# Fitting a nanobody to a polar, helical surface

A polar protein surface poses a chemical problem. Its charged and hydrogen-bonding groups are already well served by water, so a binder must replace the water it displaces while finding enough nonpolar surface to bury. Our target is a DUF6966 domain-containing protein from Gammaproteobacteria, and the site is mostly helical and rich in such groups.

Target sequence: MILNDEISALNCILIKYREKKYKLPTVHDGNDATRVLQKFAGMGSINDLYICKSNGHNIEKSDELSVNGDFRNHLENIRQACATLSSKS

The binder is a nanobody (VHH) of 117 residues, numbered sequentially rather than by an antibody scheme.

Starting design: EVQLVESGGGLVQTGGSLRLSCTASGSISSFNAMGWYRQVPGTQYELVAGIFSPSYILYEDSVKGRFTISRDNAKNTLYLQMNSLKPEDTGMYYCAGAKLGSSKASWGQGTQVTVSS

Computed backbone of the complex, before any changes:
């Protein structure tokens, strides 16, 4: 499933830069997809995460644009796929 | 290889405004992420504002509410509107862009912003 490939790629970024809080679970059905979507809501959610040294990540400032760009792309793909899967029941 | 060229820097009094522009030799729509870095001599580069596809925008805390980043794919230009400028905003401002999956961003040569008291 393309969704779980996106989750794996996002989690690899999180592991590489020592972010432990926001790792996403594998999705097997619409209930899983709903639970993942709930993680995007509210202040301090994964949707607010920025990968930088001041947030505790081991990243050089010059890499922030590219790394966060890739991270944001995976997040959006995950949101879209989860929204589709959860709506199909 | 896409080249980025900044313009719009200059000398301005405290409280003034400047609009920085960044144009690309290729299409800026190829960049998933674009942003403005600044460097005061003797300090590290800082990402002042970033715009990440599709709609995520980030500002450094010290410029939030005063600076606005935008991109216009039709004009092939990234902008930074800088209002209520302060002397501590003085520095060299660099446009940068990153493509999906790329290990390195493309950088411009920089444009100087000097805010006098």
């Amino acid at each position: 499933m393309i969704l779980n490939d996106e989750i794996s790629a996002l989690n690899c970024i999180l592991i590489k830069y020592r972010e432990k809080k926001y790792k996403l679970p594998t999705v097997h059905d619409g209930n899983d997809a709903t639970r993942v979507l709930q993680k995007f809501a509210g202040m301090g959610s994964i949707n607010d995460l920025y990968i930088c040294k001041s947030n505790g990540h081991n990243i050089e400032k010059s890499d922030e644009l590219s790394v966060n760009g890739d991270f944001r792309n995976h997040l959006e793909n995950i949101r879209q796929a989860c929204a589709t899967l959860s709506s199909k029941s | 290889e896409v080249q980025l060229v900044e313009s719009g820097g200059g000398l301005v009094q405290t409280g003034g405004s400047l609009r920085l522009s960044c144009t690309a030799s290729g299409s800026i729509s190829s960049f998933n992420a674009m942003g403005w870095y600044r460097q005061v001599p003797g300090t590290q580069y800082e990402l002042v504002a970033g715009i990440f596809s599709p709609s995520y925008i980030l500002y450094e805390d010290s410029v939030k509410g005063r600076f606005t980043i935008s991109r216009d794919n039709a004009k092939n230009t990234l902008y930074l509107q800088m209002n209520s400028l302060k002397p501590e905003d003085t520095g060299m401002y660099y446009c940068a862009g990153a493509k999906l999956g790329s290990s390195k961003a493309s950088w411009g040569q920089g444009t100087q912003v000097t805010v006098s008291s």

All structures here are computed, and the effect of each mutation is inferred from the modelled interface, not measured. Each design is built on the running best and compared with it. Target residues are always labelled as such, and all others belong to the binder.

## 1. Y56W/A98N

Y56 in CDR2 rests against target R72, and A98 in CDR3 against target L65 and S66. Carrying Y56W/A98N, the binder is predicted to interact more strongly than the starting design, and this becomes the running best.

W56 reaches target Y50 as well as R72. N98 trades contact with target L65 for a hydrogen bond to target D70, while N32 in CDR1 gains hydrogen bonds to target D70 and N73. Amides are good partners for a carboxylate, which may explain the gain, though this design cannot separate the two mutations.

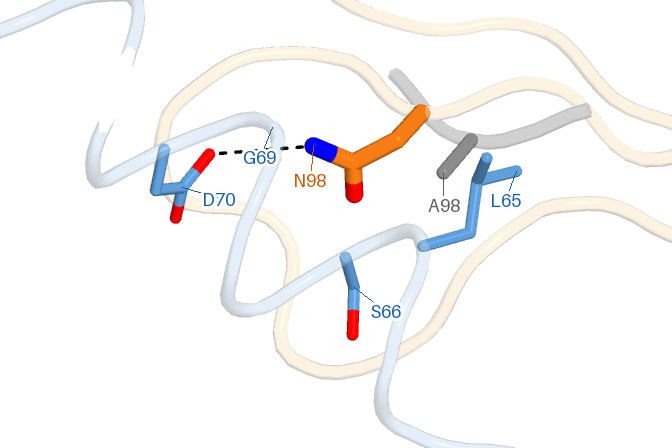
A98N near target L65, S66, G69 and D70, with the old side chain in gray, the new one in orange and target residues in blue. Throughout, dashed lines are the polar contacts of just the one model drawn; a bond that most other predictions lack is treated as absent in the text.

## 2. P54G

P54 in CDR2 lies against target E76. Following P54G, predicted affinity increases, and the mutation is carried forward.

G54 hardly reaches target E76, but neighbouring S53 now leans on target R72. Meanwhile N32 loses its hydrogen bond to target N73, and F52 its contact with target Y50. Exchanging rigid proline for flexible glycine plausibly lets the loop settle more comfortably.

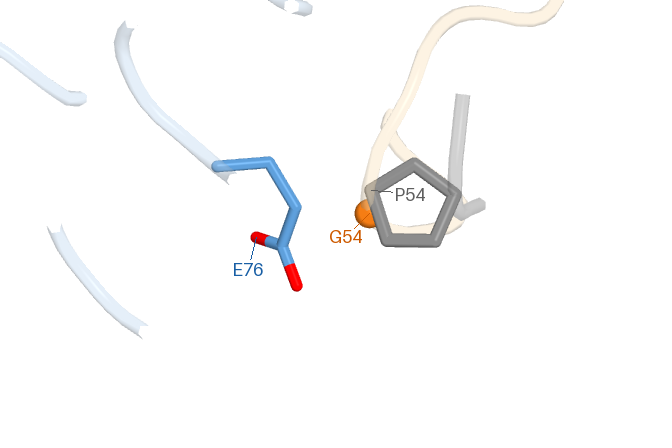
P54G beside target E76.

## 3. G35N/S53T

G35 in CDR1 only grazes target L65, while S53 contacts target R72 and hydrogen-bonds to target N73. This change sharply decreases predicted affinity, and the running best stands.

No reliable binding pose emerges, so there are no new contacts to read. Both mutations add bulk, and either could crowd its surroundings.

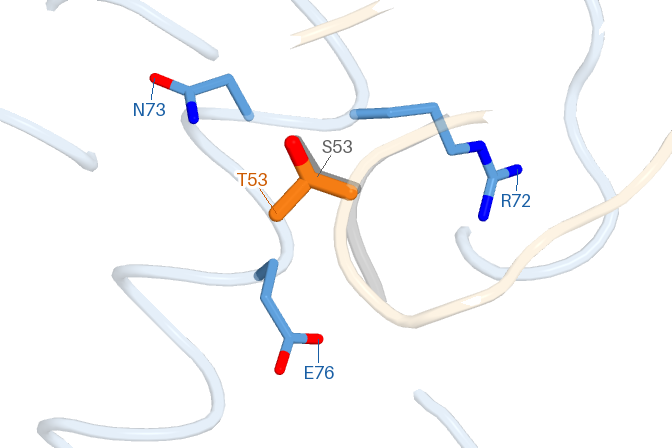
S53T near target R72, N73 and E76, with the variant laid onto the earlier design's pose.

## 4. S53H/G54Y

These mutations put rings in place of S53, which meets target R72 and N73, and G54, at the fringe of target E76. The modelled interaction is far weaker than that of the running best, and both are dropped.

The binder again cannot be placed with confidence. Adjacent large side chains may be more than this turn can accommodate.

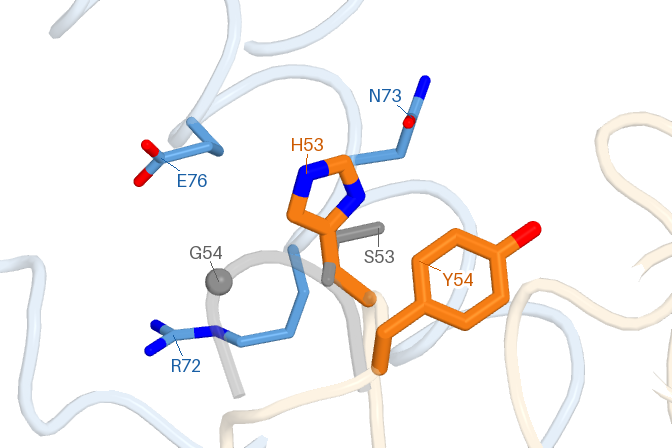
S53H/G54Y near target R72, N73 and E76.

## 5. M34Y/S53H

M34 in CDR1 just brushes target L65, and S53 sits against target R72 and N73. Predicted affinity decreases relative to the running best, which is retained.

Y34 remains marginal. H53 lies against target N73 and E76 but loses serine's hydrogen bond and its contact with target R72, a possible cost despite regained contacts at N32 and F52. Since H53 permits a pose here, G54Y probably contributed to the larger loss in design 4.

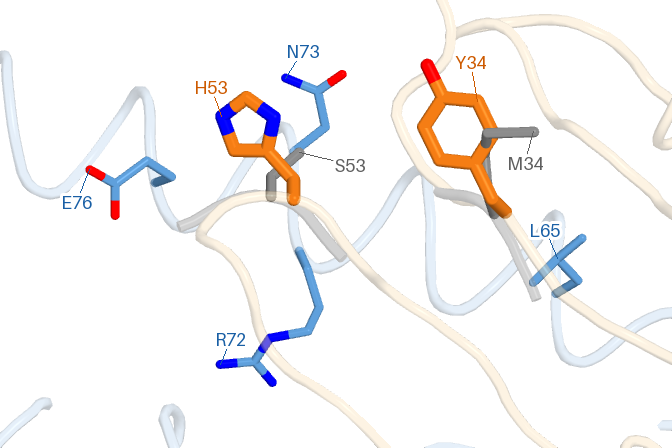
M34Y/S53H with target L65, R72, N73 and E76.

## 6. G54R

G54 makes only glancing contact with target E76. The G54R change lowers computed affinity and is not kept.

One might expect a salt bridge to the glutamate, but R54 finds no lasting partner. S53 also comes away from target R72, although F52 regains target Y50. As with proline, the result suggests that glycine's value lies in the loop shape it allows.

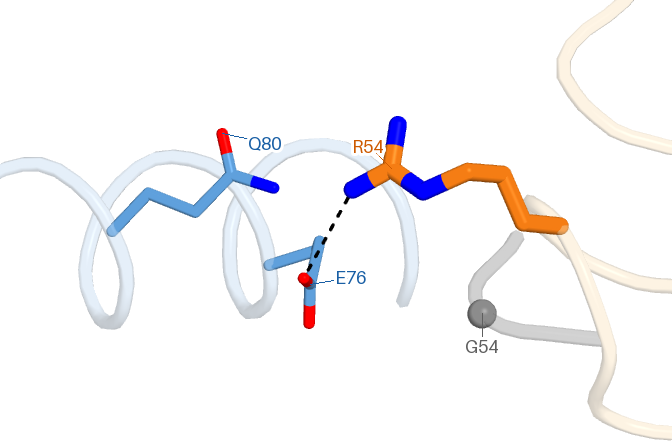
G54R with target E76 and Q80, the old binder laid onto the new pose.

## 7. S53V/N98M

S53 hydrogen-bonds to target N73 and touches target R72, while N98 hydrogen-bonds to target D70 and the backbone of target S66. Carrying S53V/N98M, the binder is expected to interact far more weakly, so the running best is unchanged.

No dependable pose is found. Neither valine nor methionine can donate a side-chain hydrogen bond, so polar target groups may be left without partners. We cannot say which mutation costs more.

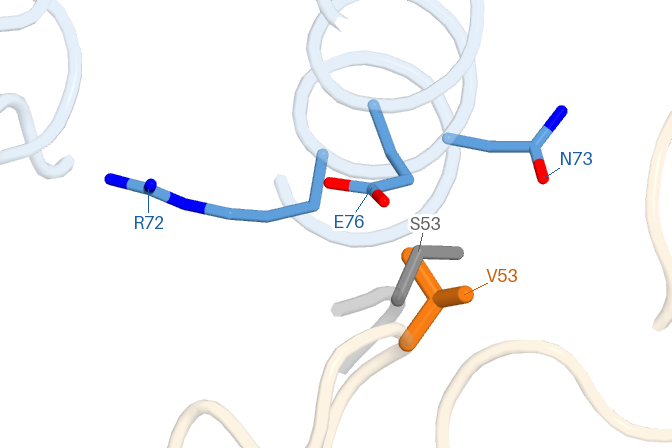
S53V near target R72, N73 and E76.

## 8. W56F/N98A

W56 spans target Y50 and R72, and N98 engages target S66 and D70. With the running best as reference, predicted affinity falls, and the pair is set aside.

F56 keeps only target R72. A98 returns to target L65 and S66, and both it and N32 now lack a hydrogen bond to target D70. This mirrors design 1 and suggests that N98 helps position N32, although position 56 changes too.

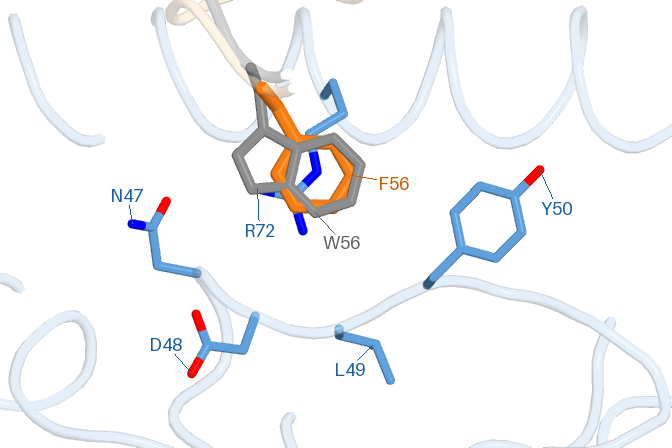
W56F among target N47, D48, L49, Y50 and R72.

## 9. L58H/S103G

L58 in CDR2 rests on target Y50, and S103 in CDR3 skims target S66. The change raises predicted affinity, giving a new running best.

H58 and G103 touch the same residues as their predecessors. N32 recovers its hydrogen bond to target N73, while framework Y37 loses one to the backbone of target K61. A histidine ring may suit the tyrosine, or glycine may ease CDR3, but the contacts do not clearly explain the gain.

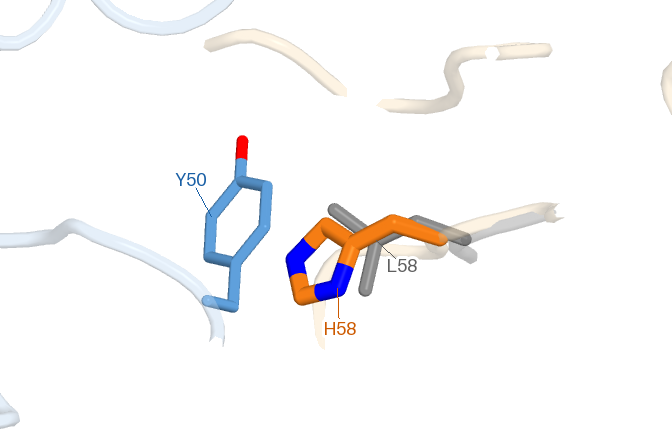
L58H beside target Y50.

## 10. F52S/K104L

F52 in CDR2 lies across target Y50, L65, N68, G69 and R72, whereas K104 in CDR3 scarcely meets target S66. The predicted interaction is weaker than that of the running best, and neither mutation is kept.

Neither new residue holds a steady contact. W56 picks up target N68, but N32 loses its hydrogen bonds to target D70 and N73. Removing a broadly buried ring is the likelier cause, though K104L may contribute.

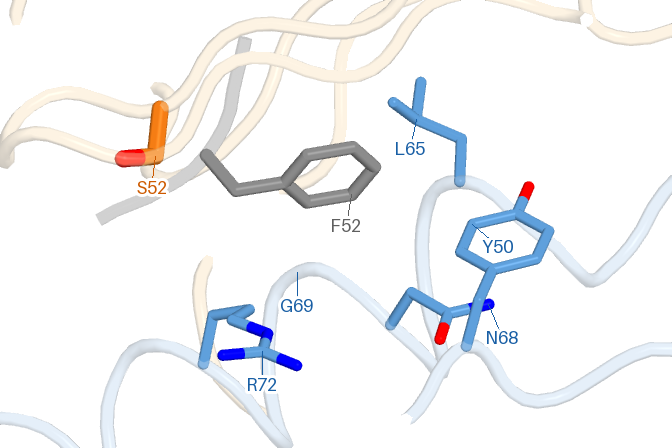
F52S with target Y50, L65, N68, G69 and R72.

## 11. W56Y/G101S

W56 now hydrogen-bonds to the backbone of target N47, besides touching target Y50 and R72. G101 in CDR3 hydrogen-bonds through its backbone to target D70. Predicted affinity is roughly maintained, and the running best stays.

Y56 retains only target R72. S101 preserves the bond to target D70, as is reasonable for an interaction that needs no side chain.

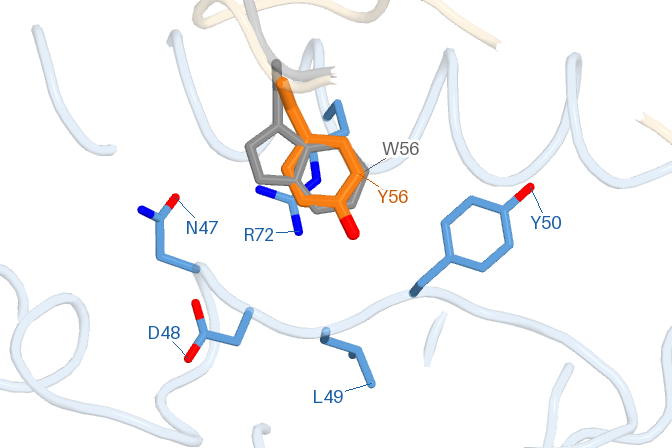
W56Y among target N47, D48, L49, Y50 and R72.

## 12. W56Y

Here W56, with its contacts to target N47, Y50 and R72, is changed alone. The change leaves predicted affinity about the same, and W56 stays.

Y56 again touches only target R72, so tryptophan's extra contacts appear dispensable in this background. That points indirectly to A98N as the main contributor in design 1.

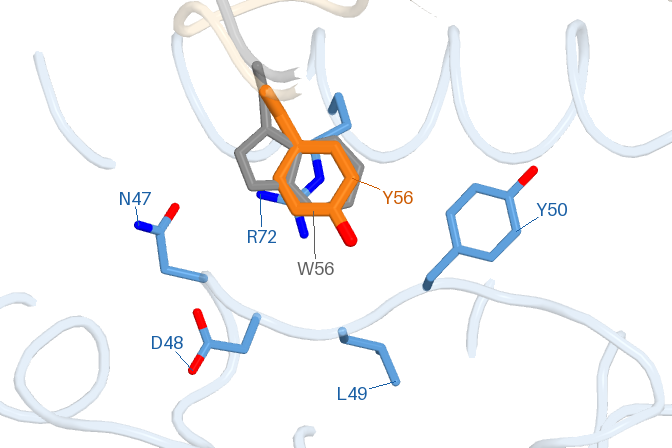
The single mutation W56Y with target N47, D48, L49, Y50 and R72.

## 13. A96W

A96, at the base of CDR3, is barely in reach of target L65. Carrying A96W, the binder forms a far weaker predicted interaction, and the mutation is discarded.

W96 presses on target L65 and S66. Binder E60 gains a salt bridge with target K61 but also nears the like charge of target E64. N98 and G101 lose their hydrogen bonds to target D70, and N32 its bond to target N73. The large ring probably wedges these polar partners apart, so added packing comes at a high price.

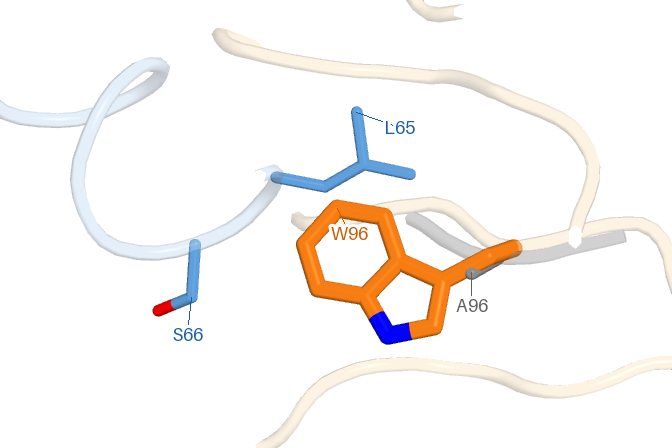
A96W near target L65 and S66.

## 14. N98A/L100P

N98 touches target S66 and hydrogen-bonds to target D70, while L100 in CDR3 covers target D70, N73 and H74. Computed affinity decreases, leaving the running best in place.

A98 keeps only target S66, and P100 barely meets target D70 and N73. N32 loses its hydrogen bond to target N73 as S53 gains one. The lost amide and the reduced packing could both matter.

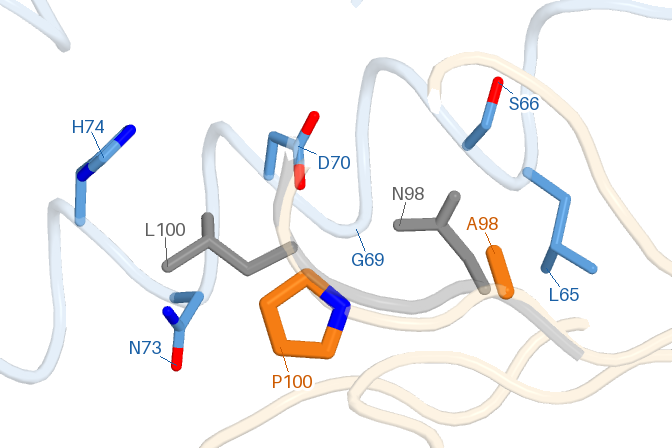
N98A/L100P with target L65, S66, G69, D70, N73 and H74.

## 15. N32F/G103Y

N32 hydrogen-bonds to target D70, N73 and the backbone of target G69, while G103 sits at the edge of target S66. The change greatly reduces predicted affinity and is not carried forward.

F32 covers the same residues without hydrogen bonding, N98 loses its bond to target D70, and Y103 finds no stable contact. Burying a carboxylate under a nonpolar ring is a likely penalty, though replacing glycine may also strain CDR3.

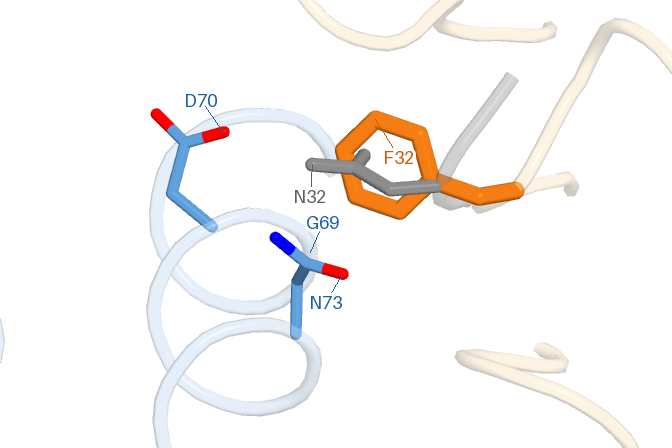
N32F against target G69, D70 and N73.

## 16. W56F

W56 contacts target N47, Y50 and R72. Carrying W56F alone, the binder has a modelled interaction that roughly matches that of the running best, which is kept.

Like tyrosine, F56 touches only target R72. An aromatic face against the arginine seems sufficient, which suggests that N98A caused the loss in design 8, although the background differs.

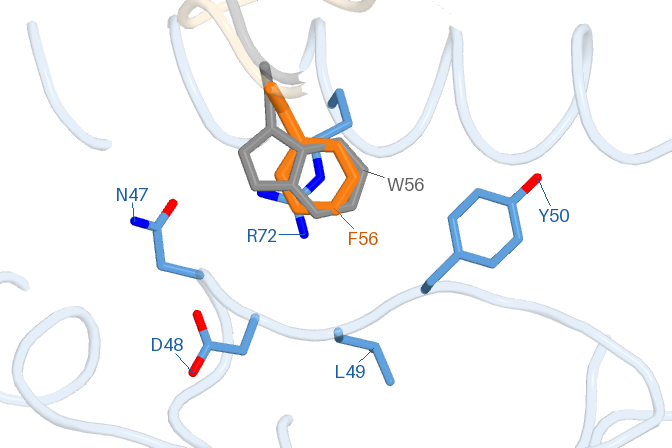
The single mutation W56F with target N47, D48, L49, Y50 and R72.

## 17. L100W

L100 lies over target D70, N73 and H74. Following L100W, predicted affinity decreases, so leucine stays.

W100 still meets target N73 and H74 but leaves target D70. Together with the proline variant, this suggests that leucine's shape suits the spot better than a rigid ring does.

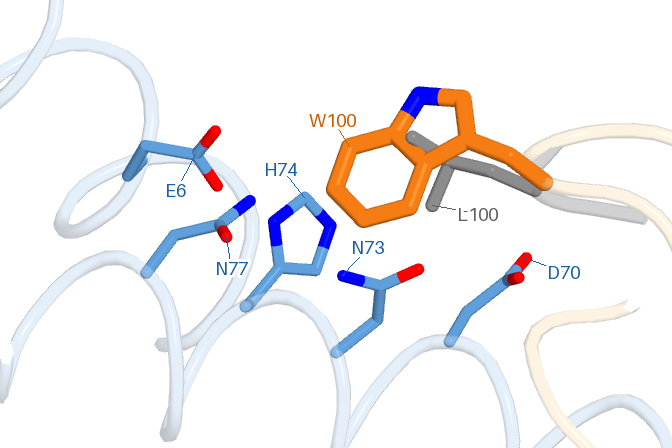
L100W with target E6, D70, N73, H74 and N77.

## The overall best design

Design 9 is the overall best, carrying P54G/Y56W/L58H/A98N/S103G. Its interface is confidently modelled, and its predicted binding is far stronger than that of the starting design.

Final design: EVQLVESGGGLVQTGGSLRLSCTASGSISSFNAMGWYRQVPGTQYELVAGIFSGSWIHYEDSVKGRFTISRDNAKNTLYLQMNSLKPEDTGMYYCAGNKLGSGKASWGQGTQVTVSS

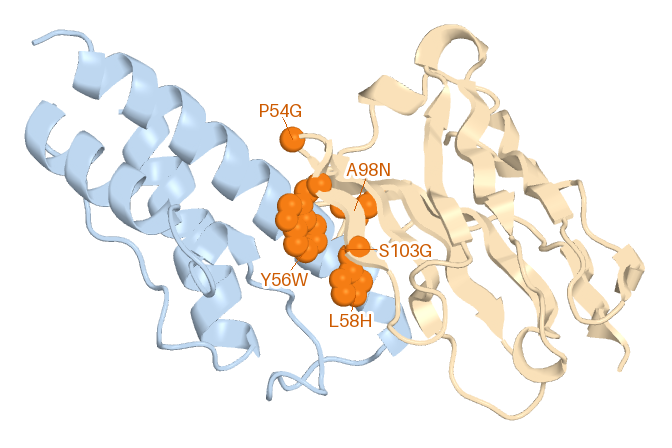
The final complex, with the target in pale blue, the binder in pale orange and side chains that differ from the start as orange spheres.

## What this target wants from a binder

The predictions favor hydrogen-bonding partners around target D70 and N73. Asparagines at binder positions 32 and 98 and the backbone at 101 supply them, with leucine at 100 packed alongside.

They also favor aromatic cover of the neighbouring surface. F52 spans the patch from target Y50 and L65 to R72, and H58 meets target Y50. At 56, tryptophan, tyrosine and phenylalanine serve about equally against target R72. A33 and framework Y37, Y45 and L47 complete the interface around target S62, E64 and L65, but their roles are untested.

Small residues are favored elsewhere: glycine at 54, alanine at 96 and, less certainly because neither is changed alone, serine at 53 and glycine at 103. The predictions argue against adding bulk at these positions, replacing the amides facing target D70 with nonpolar groups, and assuming that a nearby opposite charge will yield a salt bridge.